# Recognition of an Lrp/AsnC Family Regulator by a Minibinder

The starting design was a 93-residue minibinder that lay along a strand of its target, an Lrp/AsnC family transcriptional regulator from a Cloacimonadota bacterium. All structures, and all gains, losses and ties reported here, were computed rather than measured.

Target: MAEKYKANAYVLIKVEASMAHNVYNQLNNLKSIIQVDPVTGPHDIIAIVESPDVSTLGSFIINKIRTIEGVRDTLTCHIIKFGL

Starting binder: SSLSPRALRRLLPRLKAALVRVVDEVARELPGYAALYRSMFRSAERMQVVQRGGELYIYLPVDDRDQPELPVTQVIIDRFVDAAGRELEAALQ

Modelled complex:
């Protein structure tokens, strides 16, 4: 039986190269973000975000993540979990 | 319980097909933004499924660069979760 889960997500973040440290620090100050990892690849930072629903997640991304100086772009990867 | 590696490999295309059906259903119900919904969920071709620690994880990328807070995203994801649960139950049989 599938159970509905909170809107957990990886938010994949592209940052301006000179701003990566600032963005990393600012993300770690946000309470909805449980983990922030610098990564290699097409994105520079992955943030694990916990949110009560998808709509609240979207508002958080726009109002709290994309407003950080140095954030160029975000992409959301939703995490859906089923117990087996 | 767990899925065999073969069952897990067969599940992924069923999940992708289920998402396409959900997007099409919502697009028929709310046709004013049908092209947008399809564009946002086209990146679901990169959907992945992982079995770990007695749980199944579905990673669903959504191209929400233009509209991270679009309300229909919630509707599509909620319906997809329901459909994915049915596909999983079938795969466990």
């Amino acid at each position: 039986m599938a159970e509905k889960y909170k809107a957990n997500a990886y938010v994949l973040i592209k940052v301006e190269a000179s701003m990566a440290h600032n963005v990393y620090n600012q993300l770690n100050n946000l309470k909805s973000i449980i983990q922030v990892d610098p990564v290699t690849g097409p994105h520079d930072i992955i943030a694990i975000v916990e949110s009560p629903d998808v709509s609240t997640l979207g508002s958080f991304i726009i109002n709290k993540i994309r407003t950080i100086e140095g954030v160029r772009d975000t992409l959301t990867c939703h995490i859906i979990k089923f117990g087996l | 319980s767990s899925l065999s590696p073969r069952a897990l490999r067969r599940l992924l295309p069923r999940l992708k097909a289920a998402l396409v059906r959900v997007v099409d259903e919502v697009a028929r119900e709310l046709p004013g933004y049908a092209a947008l919904y399809r564009s946002m969920f086209r990146s679901a071709e990169r959907m992945q499924v992982v079995q770990r620690g007695g749980e199944l994880y579905i990673y669903l990328p959504v191209d929400d660069r233009d509209q991270p807070e679009l309300p229909v995203t919630q509707v599509i994801i909620d319906r997809f979760v329901d459909a994915a649960g049915r596909e999983l139950e079938a795969a466990l049989q």

The binder's second strand paired with the target through backbone hydrogen bonds, from Leu56, Ile58, Leu60 and Val62 to target Phe82, Ile80, His78 and Thr76, respectively. The following loop reached target Arg66 and a nearby helix, while the binder's third helix covered target Val54, Ile80 and Phe82. Each variant mutated the best binder so far, the working design, and was compared with it.

## 1. Positions 55 and 58

Mutating glutamate 55 to methionine and isoleucine 58 to tyrosine sent computed binding sharply down. Met55 still lay against target Lys81 but could not form the salt bridge, and Tyr58 packed on target Ile80 instead of Phe82. Either strand change could have been responsible.

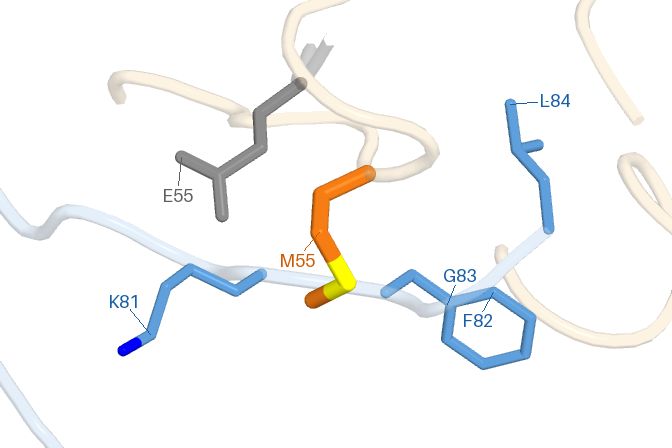
Glutamate 55 to methionine near target Lys81 and Phe82, with the old side chain gray, the new one orange and target residues blue. Each close-up shows one of several predicted models, with close polar atoms joined by dashes; some don't hold up in repeat predictions, and the text doesn't count them.

## 2. Positions 56 and 64

Leucine 56 to tyrosine with aspartate 64 to threonine was predicted to be harmless, though not an advance to keep. Tyr56 traded target Leu84 for Phe82. In the loop, Thr64 replaced hydrogen bonds to target Thr76 with others to Arg66 and the Thr74 backbone, so gains may have offset losses.

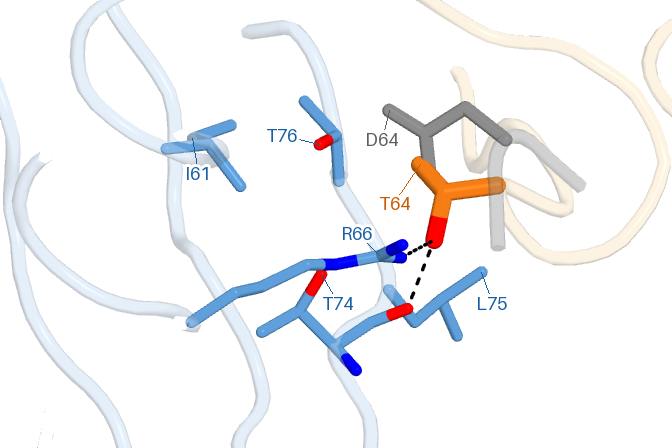
Aspartate 64 to threonine near target Arg66, Thr74 and Thr76.

## 3. Positions 57 and 69

With tyrosine 57 to proline and glutamate 69 to threonine, the design ranked far lower. No reliable complex emerged. Tyr57 had packed against target Lys81, and Glu69 had hydrogen-bonded to target Ser59. Proline restricts the backbone and lacks an amide hydrogen, so it may have disrupted the pairing strand.

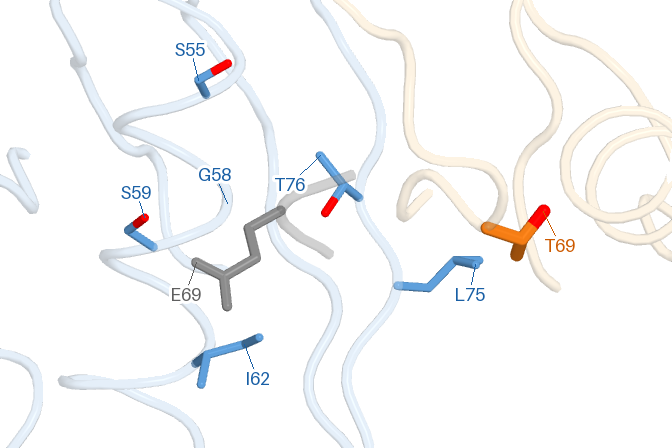
Glutamate 69 to threonine, overlaid on the earlier pose, near target Ser59 and Ile62.

## 4. Positions 58, 65 and 85

A variant combining isoleucine 58 to tyrosine, arginine 65 to valine and glycine 85 to isoleucine was predicted to bind much worse. Tyr58 and Ile85 both packed against target Phe82, but Val65 lost arginine's contact with target Asp73, and binder Asp64 lost its hydrogen bonds to target Thr76. The added bulk apparently did not compensate.

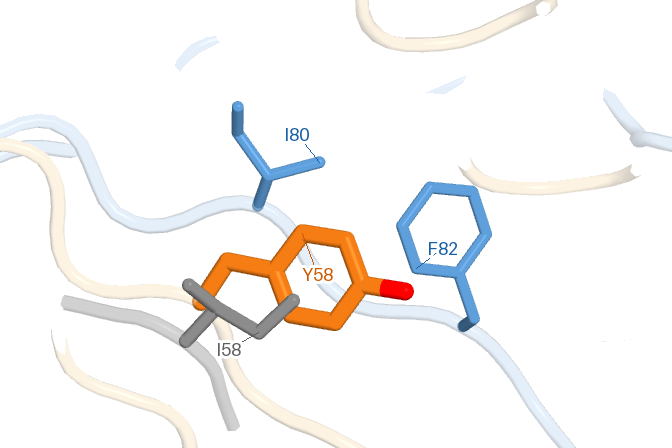
Isoleucine 58 to tyrosine beside target Ile80 and Phe82.

## 5. Positions 69, 77 and 82

Glutamate 69 to leucine, isoleucine 77 to arginine and aspartate 82 to asparagine were together predicted to be very harmful. Leu69 lost glutamate's hold on the target helix. Arg77 reached the backbone of target Tyr5 but left His78, and its charge probably suited neighboring target Val54 poorly. Binder residue 82 made no lasting contact in either form.

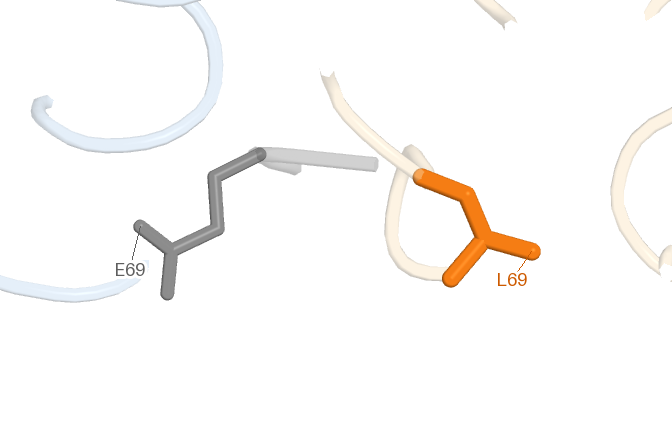
Glutamate 69 to leucine, with the old binder overlaid on the new pose and no target residue near enough to draw.

## 6. Positions 59, 71 and 89

Computed binding went up with tyrosine 59 to phenylalanine, proline 71 to aspartate and glutamate 89 to alanine, and this became the working design. Phe59 kept the packing on target Tyr10 and Ile79, suggesting the hydroxyl was dispensable. Asp71 grazed target Ser55, and Ala89 lost a marginal contact. New salt bridges, from binder Asp64 to target Arg66 and binder Arg65 to target Asp73, may have helped, but no single mutation could be credited.

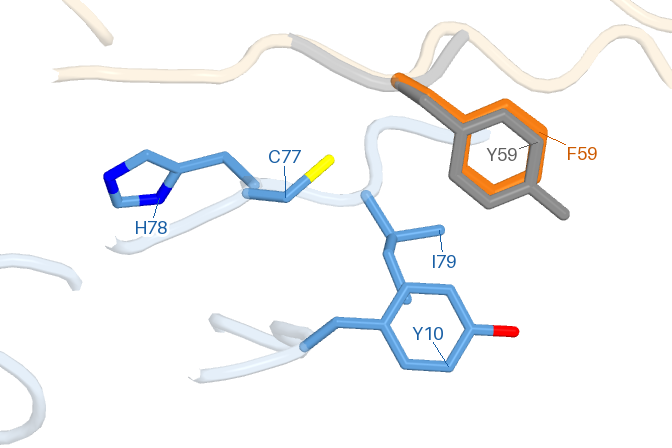
Tyrosine 59 to phenylalanine beside target Tyr10 and Ile79.

## 7. Positions 58 and 64

The pairing of isoleucine 58 to glutamate with aspartate 64 to threonine ranked far lower. Glu58 put a charge against nonpolar target Ile80 and let go of Phe82. Thr64 lost the salt bridge to target Arg66 and the bonds to Thr76. Since threonine had been tolerated in variant 2, albeit in another background, Glu58 was the likelier cause.

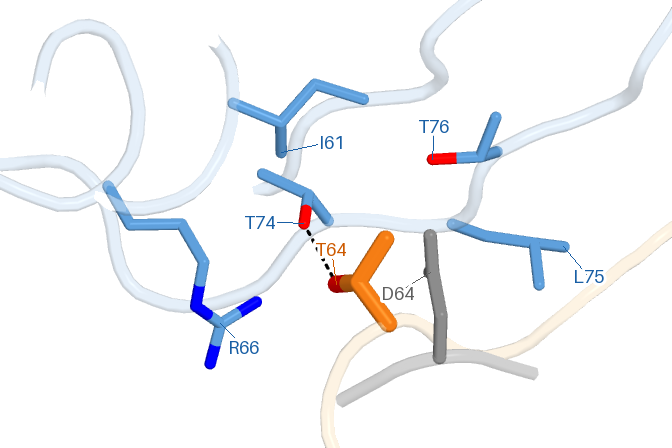
Aspartate 64 to threonine near target Ile61, Arg66 and Thr76.

## 8. Positions 58 and 80

Isoleucine 58 to valine plus phenylalanine 80 to glutamate brought a large drop in computed binding. The smaller Val58 kept isoleucine's contacts, but Glu80, in the binder's helix, no longer covered target Ile80. Both changes plausibly thinned the same hydrophobic cluster.

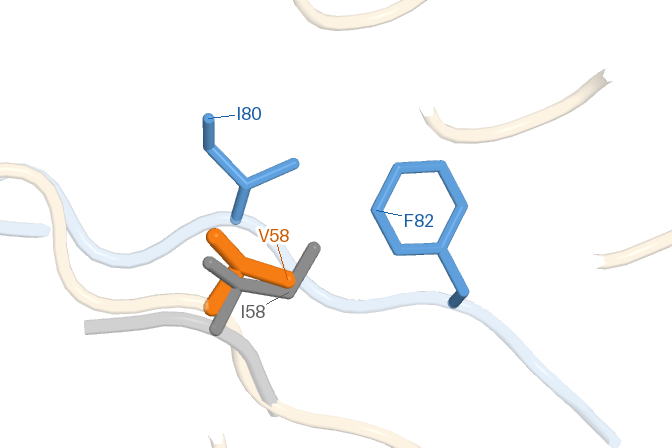
Isoleucine 58 to valine beside target Ile80 and Phe82.

## 9. Positions 58 and 59

The binder was predicted to bind far worse after mutation of isoleucine 58 to tryptophan and phenylalanine 59 to threonine. It found no dependable placement. Tryptophan may have crowded the space beside target Phe82, while threonine was probably too small to span target Tyr10 and Ile79.

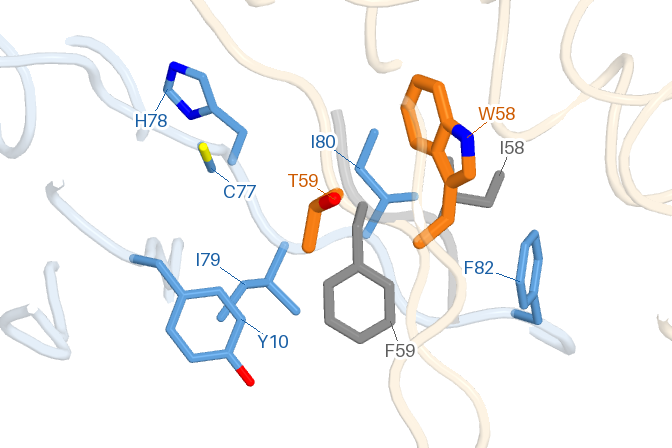
Isoleucine 58 to tryptophan and phenylalanine 59 to threonine near target Tyr10, Ile79, Ile80 and Phe82.

## 10. Positions 58, 67 and 70

Isoleucine 58 to phenylalanine, glutamine 67 to methionine and leucine 70 to histidine lowered computed binding. Phe58 retained target Phe82, Met67 only brushed target Ile62 as before, and His70 added target Ser55 to its helix contacts. These similar contacts did not explain the decline, although binder Asp64 also lost its salt bridge.

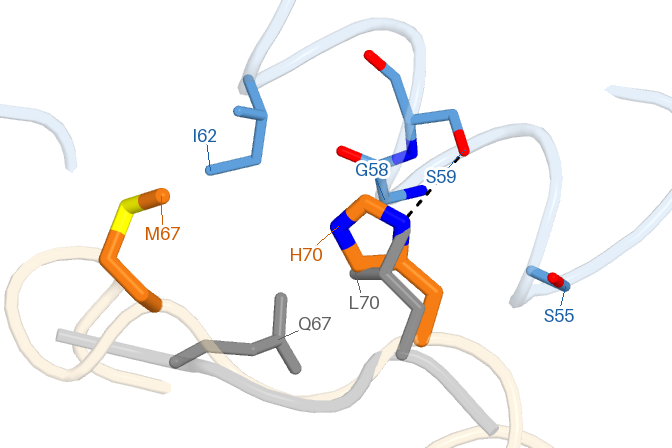
Leucine 70 to histidine and glutamine 67 to methionine near target Ser55, Ser59 and Ile62.

## 11. Positions 60 and 80

Changing leucine 60 to glutamine and phenylalanine 80 to tyrosine was predicted to be strongly harmful. Gln60 kept the backbone bond to target His78, and Tyr80 still packed on target Ile80. Both introduced polar groups into apparently hydrophobic surroundings, a possible cost that the retained contacts would not reveal.

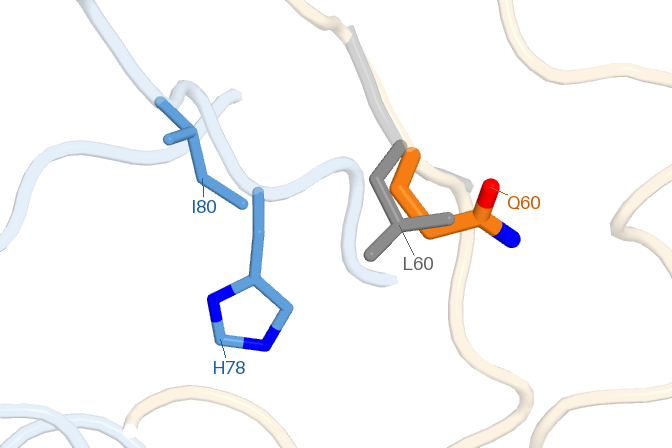
Leucine 60 to glutamine beside target His78 and Ile80.

## 12. Positions 1 and 56

With serine 1 to glutamine and leucine 56 to arginine, the binder ranked lower. Gln1 lost a faint contact with target Leu84. Arg56 shifted from target Leu84 to Phe82, and binder Gln51 and Gly54 also released Leu84. Tyrosine had made a similar shift without penalty, so arginine's charge may have been the difficulty.

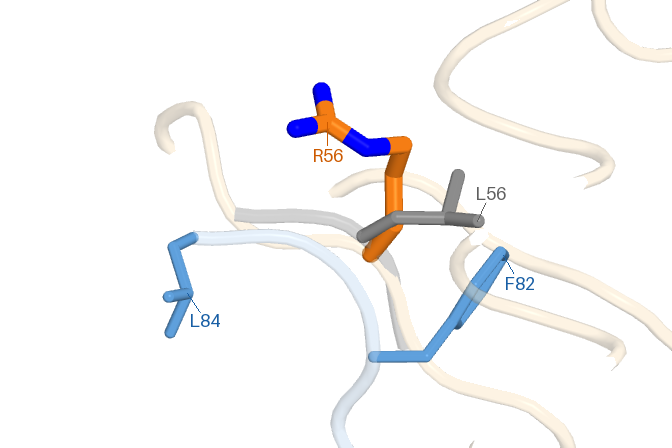
Leucine 56 to arginine beside target Phe82 and Leu84.

## 13. Positions 57 and 73

Tyrosine 57 to phenylalanine and threonine 73 to leucine left computed binding about level, and the working design stood. Phe57 packed on target Lys81 as tyrosine had, suggesting that the ring sufficed. Leu73 made fuller contact with target Val54, without net benefit.

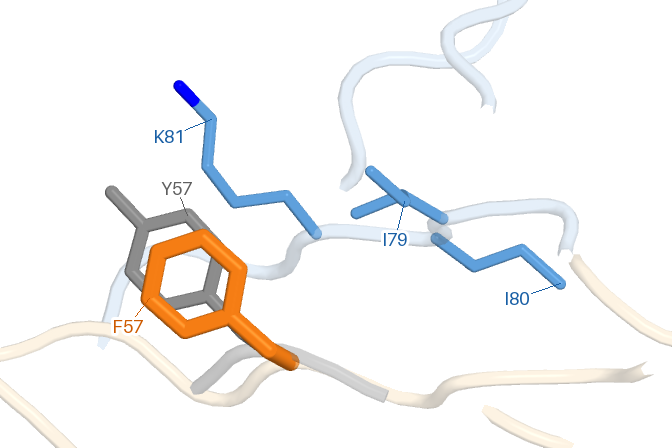
Tyrosine 57 to phenylalanine beside target Lys81.

## 14. Positions 55, 60 and 71

Mutating glutamate 55, leucine 60 and aspartate 71 each to alanine made the design rank much lower. The salt bridge to target Lys81 vanished, as did the light touch on target Ser55. Ala60 preserved strand pairing with target His78 but may have left a cavity.

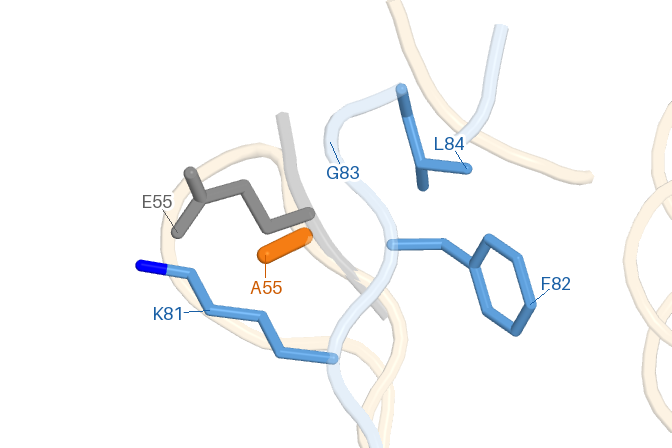
Glutamate 55 to alanine near target Lys81 and Phe82.

## 15. Positions 62, 74 and 77

Computed binding went down with valine 62 to tyrosine, glutamine 74 to arginine and isoleucine 77 to phenylalanine. Tyr62 added packing on target Thr76, and Phe77 kept target Val54 and His78. Arg74, however, lost glutamine's hydrogen bonds to the backbone of target Val54 and Ser55, a plausible source of the decline.

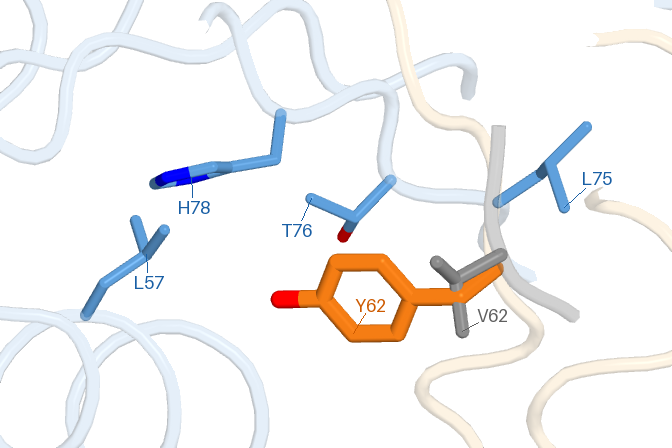
Valine 62 to tyrosine near target Thr76 and His78.

## 16. Positions 63 and 70

Aspartate 63 to asparagine with leucine 70 to asparagine was predicted to be helpful, and the variant became the working design. Asn63, like the aspartate, only skimmed target Leu75, while Asn70 gave up packing on target Gly58, Ser59 and Ile62. Direct contacts therefore did not explain the gain. The loop may have settled better, with binder Asp64 now bonding to target Thr74 and binder Asp71 to target Ser55.

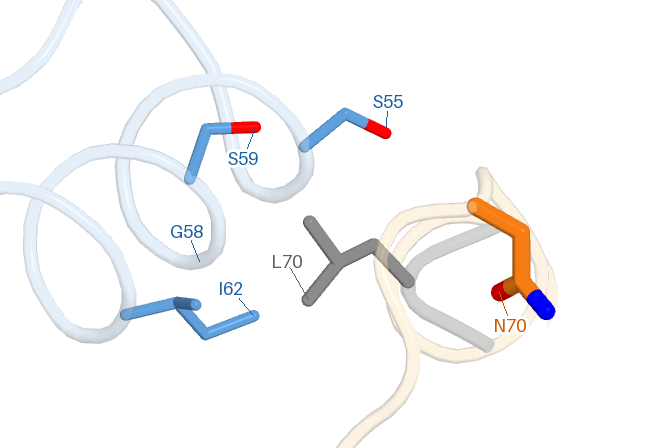
Leucine 70 to asparagine near target Ser55, Gly58, Ser59 and Ile62.

## 17. Positions 71 and 78

Aspartate 71 to proline together with aspartate 78 to alanine ranked far lower. No credible pose was obtained. Proline could not reproduce the hydrogen bond to target Ser55, yet the starting design had accommodated it, and binder Asp78 had made no stable target contact. The size of the loss remained unexplained.

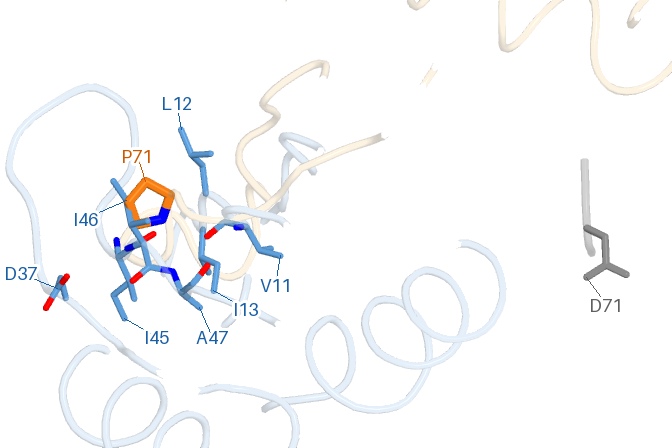
Aspartate 71 to proline, overlaid on the earlier pose, with target residues including Val11, Leu12, Ile13 and Asp37.

## 18. Positions 58 and 69

The variant carrying isoleucine 58 to methionine and glutamate 69 to valine was predicted to bind worse. Met58 touched target Ile80 as well as Phe82, but Val69 exchanged hydrogen bonds to target Ser59 and Asn63 for packing on Val54. Lost polar contacts or methionine's flexibility could have been responsible.

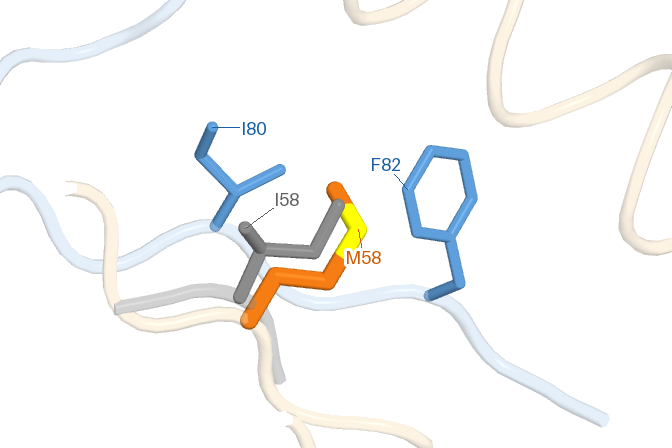
Isoleucine 58 to methionine beside target Ile80 and Phe82.

## What the target wanted

The best design was variant 16, which ranked above the start and had a confidently predicted interface. It carried Phe59, Asn63, Asn70, Asp71 and Ala89.

Final binder: SSLSPRALRRLLPRLKAALVRVVDEVARELPGYAALYRSMFRSAERMQVVQRGGELYIFLPVNDRDQPENDVTQVIIDRFVDAAGRELAAALQ

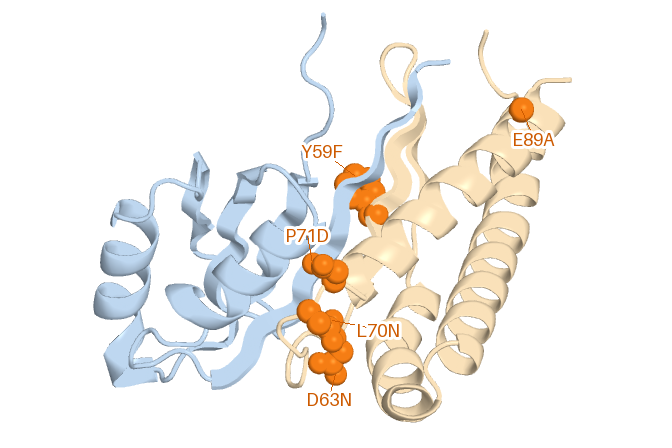
The final complex, with the target pale blue, the binder pale orange and side chains differing from the start as orange spheres.

The predictions favored an intact binder strand paired with target Thr76 to Phe82, backed by well-fitted nonpolar side chains. Binder Ile58 lay against target Phe82, and every variant replacing it ranked lower, although none changed it alone. Leu60, Ile77 and Phe80 were also best retained. Aromatic rings suited binder positions 57 and 59, against target Lys81 and the Tyr10–Ile79 surface, respectively.

Around this core, the predictions favored polar partners: binder Glu55 for target Lys81, Glu69 for target Ser59 and Asn63, and Gln74 for the backbone of target Val54 and Ser55. Binder Asp64 and Arg65 complemented target Arg66 and Asp73, though the aspartate was not indispensable. The changes to avoid, judging from these combined mutations, were proline within the strand, charged or polar groups in the hydrophobic cluster, and extra bulk gained at the expense of hydrogen bonds.